# Mutating a minibinder against the SCO1/SenC protein of Oceanibaculum pacificum

Target, the electron transport protein SCO1/SenC: MGFLGLYAWKTSFQDDARQSALAAIRPDYTLTAHTGETVTERNYLGKWQLVFFGFTHCPDICPTTLAEVATVMDGLGEAARNVQPLFISIDPERDRPAAMAEYVAAFHPALIGLTGEPEAVAEAAQSFYAYYEMQPQSDAPDGYTMSHSSALYLLDPNGRFVHLFSYGTPAAEIVEDLKEKL

Starting design, a minibinder of 74 residues: SEEERRRRRREFFLRLQEEVLRDPPYMSEEEAERYIDIMDPEHPDFPYYTPAEQRYLRQLADLVKEQLRAVRAQ

This is the structural model for those sequences.
């Protein structure tokens, strides 16, 4: 086993780990869009997808992230036609379709909000390996807030997970990465 | 305080998800074993997680174990 063999082994391990992680994330959902329509993950095939899990009562991280997604969509120019931004609620009890419609309209016309029954939302989040949990908080609206994953999921046109953008990744960096993939 | 401990655990969970799922994935075999140990139900901190947190730890641990098994089978 020579020096090149050691490098090949490390490269193969990283590739295998990435391939295994990507294979484990299989988006699978049946949700209600903010328009009232029932949708599944198949409805958005053919487009790259930027998926964010959050809730409308989130004071900072969600509106900051969705404003950044809007900036990404604007920065893509004509390529934006190939990208579908999705906002999936993890607080469906408060985030009903009408409330979702009002919320997403403030950010970008291409943004689609998805909600549903609590069990359907839990199943969607589980298929993305997205974490969320209700947190009692006496000074929050209705006495609770939500803890949740704040990353932005990138799916390819076949609906496969390909990348996770960490919270705080600049919009320009996301645009550049997307343009290389599109 | 208990609230501060909960915040630190939450931050750990969010970081862990990003490291496991990030593209390119980053995890040496040694790092994978360390994460598996931290997420183990016998780890001293495990009982202080909520049921939701415990379920998530098990979900991610299974993924990391699958990745490590695939590498070792080569």

The site includes a helical stretch of the target around Ala17 and Ala21, a loop bearing Tyr129 and Tyr131, and the polar strand residues Glu133, Gln135 and Ser147. The binder meets it mainly through helices 1 and 3. All structures and changes in binding described here are computed predictions, unconfirmed by measurement. Each candidate is made from, and compared with, the best design so far, called the baseline.

## 1. Tyr56Trp and Gln74Lys

Scoring Tyr56Trp with Gln74Lys suggests much poorer binding to the target. In helix 3, Tyr56 lies against target Tyr129 and Tyr131 and hydrogen-bonds to the Tyr129 backbone, whereas the binder's terminal Gln74 has no lasting contact. The candidate cannot be placed reliably on the target. Tryptophan is bulkier and lacks the hydroxyl, which may explain the loss, but neither mutation is tested alone. Both are dropped.

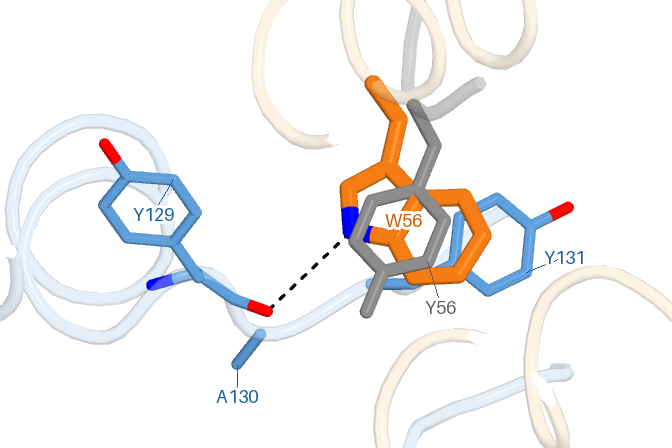
Tyr56Trp beside target Tyr129, Ala130 and Tyr131, with the old side chain in gray, the new one in orange and target residues in blue. These views use one predicted model apiece and draw its polar contacts as dashes; a bond that most other predictions lack is treated as absent in the text.

## 2. Gln67Arg

In comparison to the baseline, the binder carrying Gln67Arg shows a predicted loss of affinity. Gln67, in helix 3, rests against target Ala21; with arginine, the binding arrangement becomes uncertain. A longer, charged side chain may be ill suited to this small nonpolar contact. Gln67 stays.

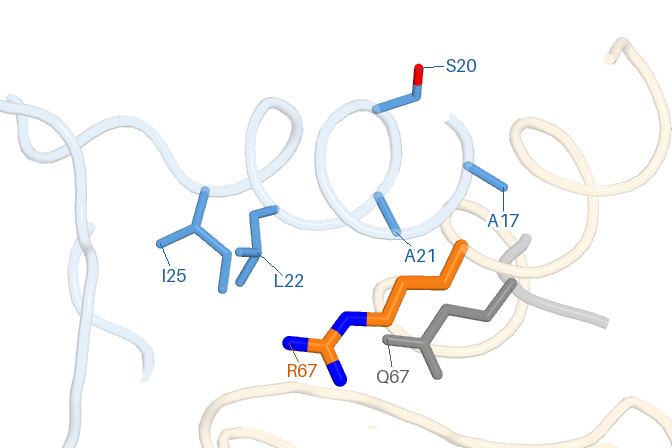
Gln67Arg with target Ala17, Ser20, Ala21, Leu22 and Ile25.

## 3. Glu53Phe and Leu60Ile

It would seem that Glu53Phe with Leu60Ile leaves predicted affinity far lower. Both positions lie in helix 3: Glu53 touches target Tyr131 near the like-charged Glu133, and Leu60 touches target Tyr129. No dependable complex emerges for the candidate. Any relief of charge repulsion may be outweighed by the bulky ring or by isoleucine's branching close to the backbone. The baseline is unchanged.

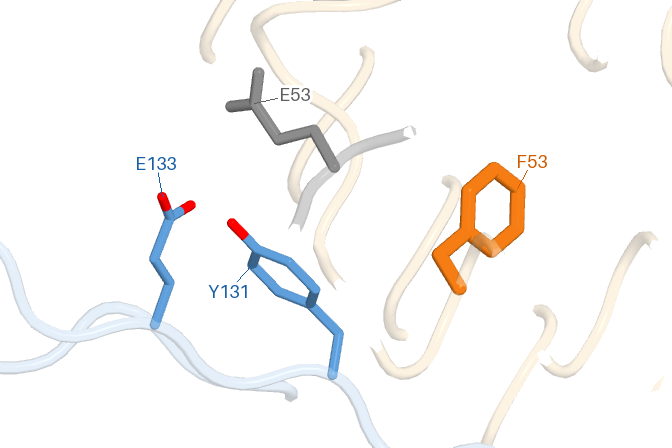
Glu53Phe, laid onto the earlier design's pose, with target Tyr131 and Glu133.

## 4. Leu21His and Glu53Lys

On a quick assessment, Leu21His with Glu53Lys seems to hurt predicted binding severely. Leu21, in helix 1, makes hydrophobic contact with target Ile25 and Phe161, where a polar histidine could be costly to bury. Lysine at binder position 53 might in principle attract target Glu133, but the model is too uncertain to show new contacts, and the two effects cannot be separated. Neither mutation is kept.

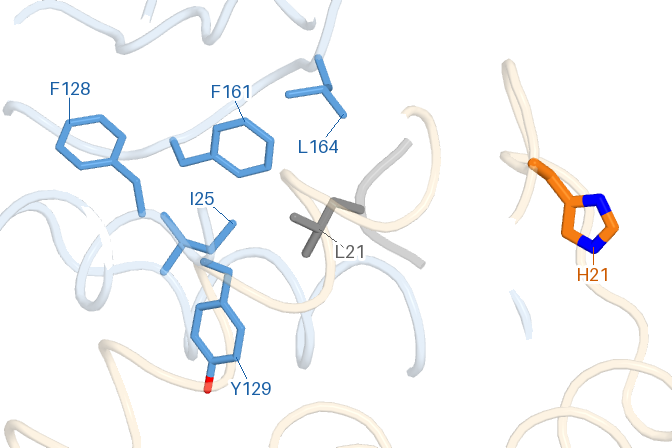
Leu21His, laid onto the earlier design's pose, with target Ile25, Tyr129, Phe161 and Leu164.

## 5. Gln59Ile and Leu63Phe

In short, Gln59Ile with Leu63Phe is expected to worsen binding. These helix 3 residues both touch target Tyr129; Gln59 also hydrogen-bonds to the backbone of target Gln126, and Leu63 meets target Ala21. The candidate has no well-defined placement. Isoleucine cannot form a side-chain hydrogen bond and phenylalanine needs more room, so either could contribute. The baseline stands.

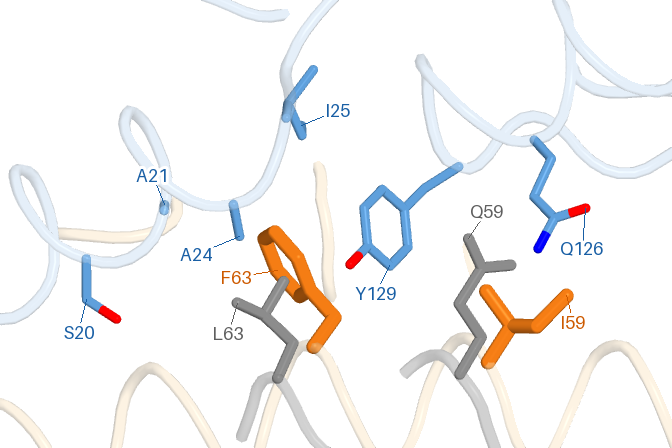
Leu63Phe and Gln59Ile with target Ala21, Ala24, Ile25, Gln126 and Tyr129.

## 6. Arg6Lys

Introduced into the baseline, Arg6Lys produces essentially no net change in computed binding. Arg6, in helix 1, hydrogen-bonds to target Gln135, while the shorter lysine finds no stable partner. The binder shifts, and its Pro25 loses contact with target Arg18. These interactions therefore appear dispensable, but the mutation offers no advantage and is not adopted.

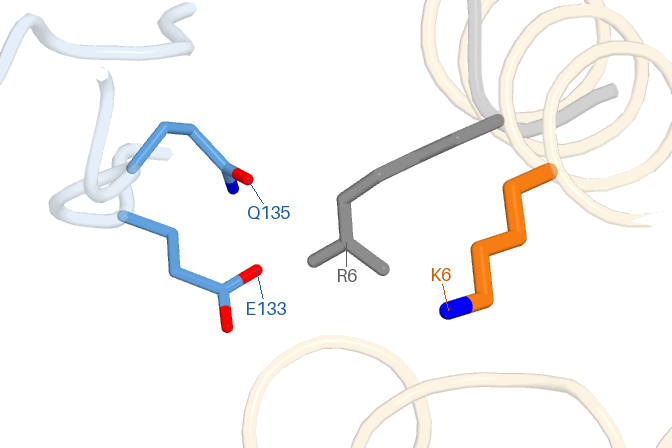
Arg6Lys with target Glu133 and Gln135.

## 7. Glu29Ser and Leu63Arg

Scoring Glu29Ser with Leu63Arg predicts much poorer binding. Glu29, in helix 2, has no persistent contact, whereas Leu63 sits against target Ala21 and Tyr129. Placing a charge in that nonpolar patch is the more plausible cause, although the mutations come together and the resulting complex is unresolved. Both are discarded.

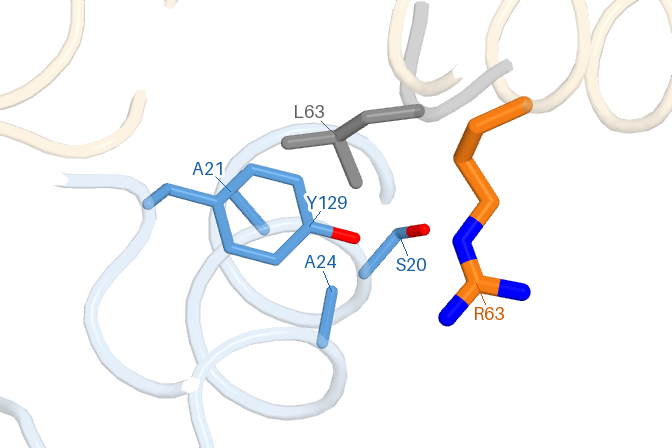
Leu63Arg, laid onto the earlier design's pose, with target Ser20, Ala21, Ala24 and Tyr129.

## 8. Phe12Lys and Pro25Asp

In comparison to the baseline, the binder carrying Phe12Lys and Pro25Asp shows a gain in predicted affinity. Position 12, in helix 1, has no consistent contact before or after. In the loop following that helix, Pro25 lies against target Ala17 and Arg18, while Asp25 only grazes target Arg18 and Leu22.

Elsewhere, binder Leu14 gains contact with target His148, binder Leu63 reaches target Ile25, and binder Arg22 forms a backbone-to-backbone hydrogen bond with target Leu164. Binder Thr50 releases target Glu133, and Gln59 loses its bond to target Gln126. The gain may reflect this rearrangement, or an acidic side chain near target Arg18, but neither mutation can be credited alone. Both enter the baseline.

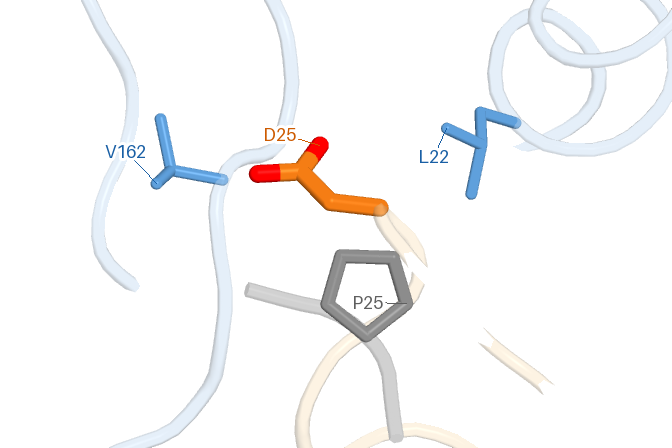
Pro25Asp, with the old binder laid onto the new pose, beside target Leu22 and Val162.

## 9. Ser28Thr

It would seem that Ser28Thr leaves modelled affinity about where it was. Neither side chain at this loop position steadily engages the target, which fits a neutral result. Binder Thr50 regains its hydrogen bond to target Glu133 without evident benefit. Ser28 is retained.

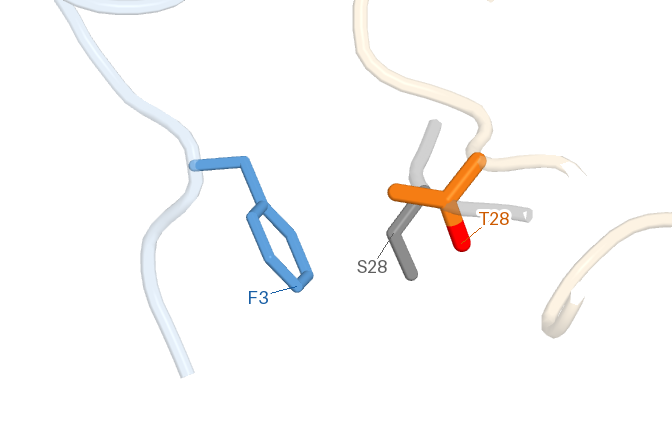
Ser28Thr with target Phe3.

## 10. Pro24Leu

At first inspection, Pro24Leu seems to help predicted binding greatly. At the end of helix 1, Pro24 touches target Leu22, Phe161, Val162 and His163; Leu24 keeps only Leu22. Binder Glu18 gains a hydrogen bond to the backbone of target Ser150, and binder Glu66 and Ala70 settle against target Ala21 and Ala17, respectively. Binder Gln17 loses its bonds to target Tyr129 and Tyr153, as does Arg22 to target Leu164.

The local contacts do not explain so large a gain. Replacing the rigid proline may let the helices seat differently. Leu24 is carried forward.

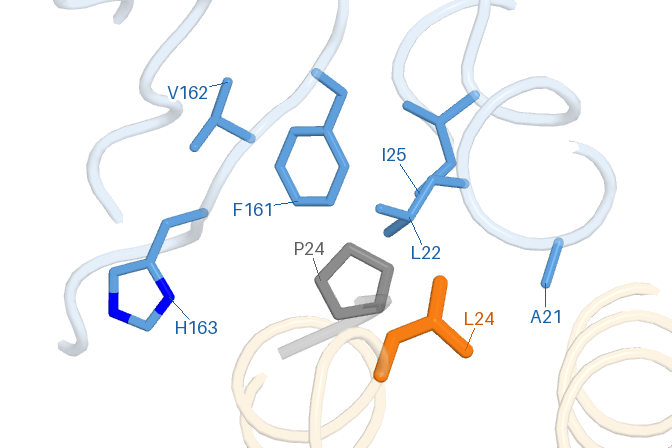
Pro24Leu with target Leu22, Ile25, Phe161, Val162 and His163.

## 11. Glu18Lys

Put briefly, Glu18Lys is predicted to make binding much worse. Glu18, in helix 1, touches target Ser150 and Ala151 and hydrogen-bonds to the Ser150 backbone. Lysine keeps only the Ala151 contact, although binder Gln17 recovers its bond to the target Tyr129 backbone. This spot may prefer a negatively charged hydrogen-bond acceptor to a positive donor. Glu18 stays.

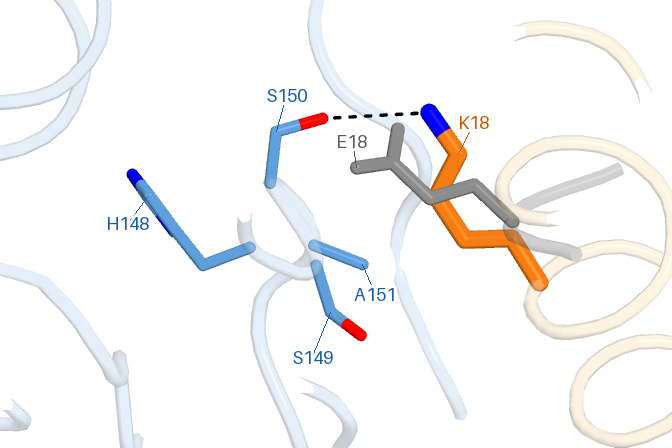
Glu18Lys with target His148, Ser149, Ser150 and Ala151.

## 12. Arg10Asp and Phe13Leu

Introduced together into the baseline, Arg10Asp and Phe13Leu produce little net change in computed binding. In helix 1, Asp10 preserves the hydrogen bond that Arg10 makes to target Gln135 but brings a like charge near target Glu133. Leu13 touches target Tyr131, as Phe13 does. Binder Leu14 reaches target Ser147, binder Gln17 meets target Ala130 and bonds to the Tyr131 backbone, and Glu18 loses its bond to target Ser150. The mutations could each be neutral or could offset one another. The pair is not adopted.

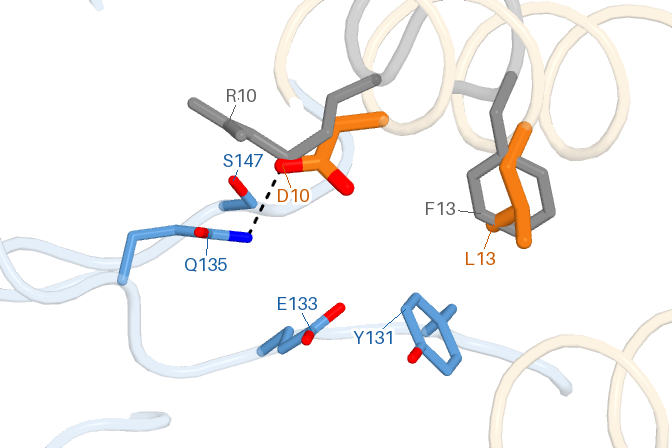
Arg10Asp and Phe13Leu with target Tyr131, Glu133, Gln135 and Ser147.

## 13. Leu21Phe and Ala73Thr

Scoring Leu21Phe with Ala73Thr points to far poorer predicted binding. Like Leu21, Phe21 contacts target Tyr129 and Leu164. Late in helix 3, Thr73 loses the backbone hydrogen bond that Ala73 makes to target Gln14. Binder Leu14 trades target His148 for Tyr131, Glu18 loses its bond to target Ser150, and binder Ala52 meets target Glu133. The larger ring may displace helix 1, though the threonine could also be responsible. Neither is kept.

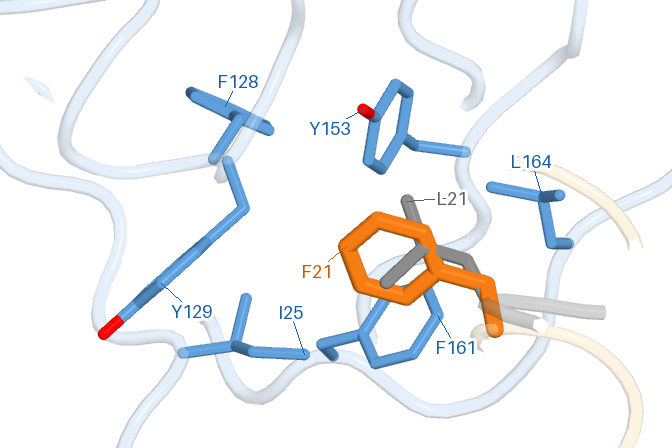
Leu21Phe with target Ile25, Tyr129, Tyr153, Phe161 and Leu164.

## 14. Phe13Leu

In comparison to the baseline, the binder carrying Phe13Leu alone shows a gain in modelled affinity. Leucine maintains the contact with target Tyr131. Its neighbor Leu14 now reaches target Tyr131 and Ser147, and binder Gln17 meets target Ala130 while losing a hydrogen bond to Ser149. The smaller side chain may let helix 1 fit more closely. By comparison, Arg10Asp appears to cancel this benefit in candidate 12, perhaps through repulsion from target Glu133. Leu13 joins the baseline.

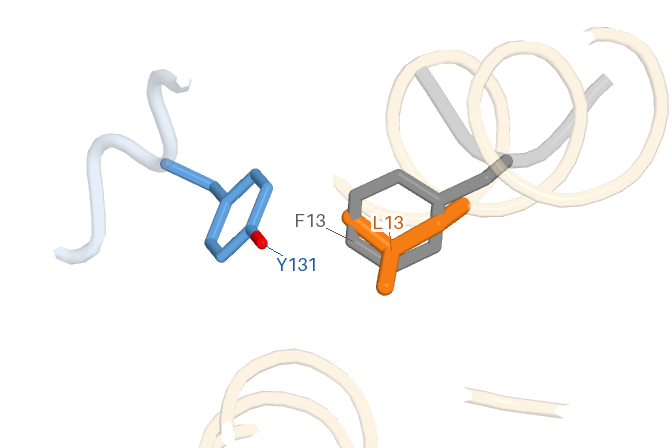
Phe13Leu with target Tyr131.

## 15. Leu63Phe

It would seem that Leu63Phe leaves predicted affinity lower. Phenylalanine keeps leucine's contacts with target Ile25 and Tyr129 and adds Ala24. However, binder Glu66 leaves target Ala21, and binder Gln17 loses both target Ala130 and its bond to the Tyr131 backbone. Extra bulk here may disturb the fit elsewhere, which would also be consistent with candidate 5. Leu63 remains.

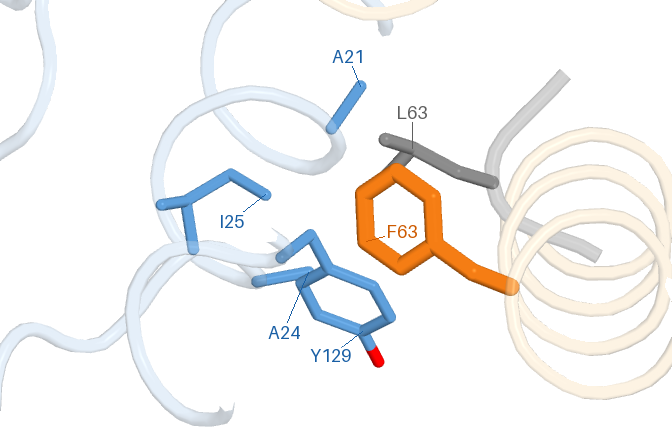
Leu63Phe with target Ala21, Ala24, Ile25 and Tyr129.

## The final design and what the target favors

The best design is candidate 14, which carries Phe12Lys, Phe13Leu, Pro24Leu and Pro25Asp. It is predicted to bind far better than the starting design, and its interface is modelled with confidence.

Final sequence: SEEERRRRRREKLLRLQEEVLRDLDYMSEEEAERYIDIMDPEHPDFPYYTPAEQRYLRQLADLVKEQLRAVRAQ

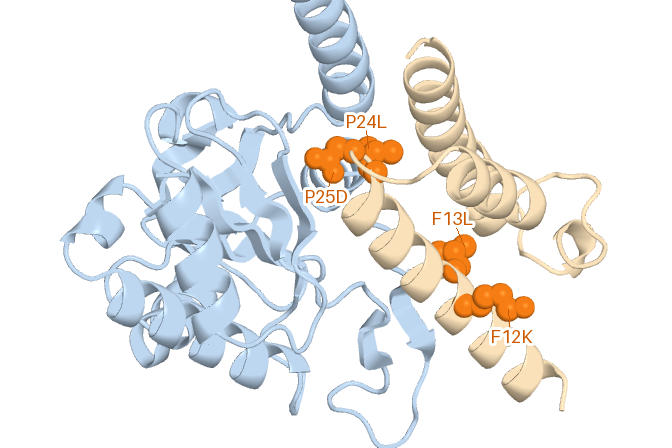
The whole final complex, with the target in pale blue, the binder in pale orange and side chains that differ from the start as orange spheres.

The predictions favor leucines against the target's aromatic and aliphatic surface. Binder Leu13 and Leu14 cover target Tyr131, Leu21 meets target Tyr129, Tyr153 and Leu164, Leu24 meets target Leu22, and Leu63 spans target Ile25 and Tyr129. Binder Tyr56 lies against both loop tyrosines and, like Gln17, hydrogen-bonds to that loop's backbone.

Around this core, the favored binder residues are arginine at 10, bonding to target Gln135 and Ser147, glutamate at 18 beside target Ala151, and glutamine at 67 against target Ala21. Lys12 and Asp25 are supported only as a pair.

The predictions argue against phenylalanine at binder positions 13 and 63, proline at 24, arginine at 67 and charge reversal at 18 or, by inference, at 10. Tryptophan at 56, arginine at 63 and the replacements tried at 21, 53, 59 and 60 also look unfavorable, although that evidence comes only from paired mutations.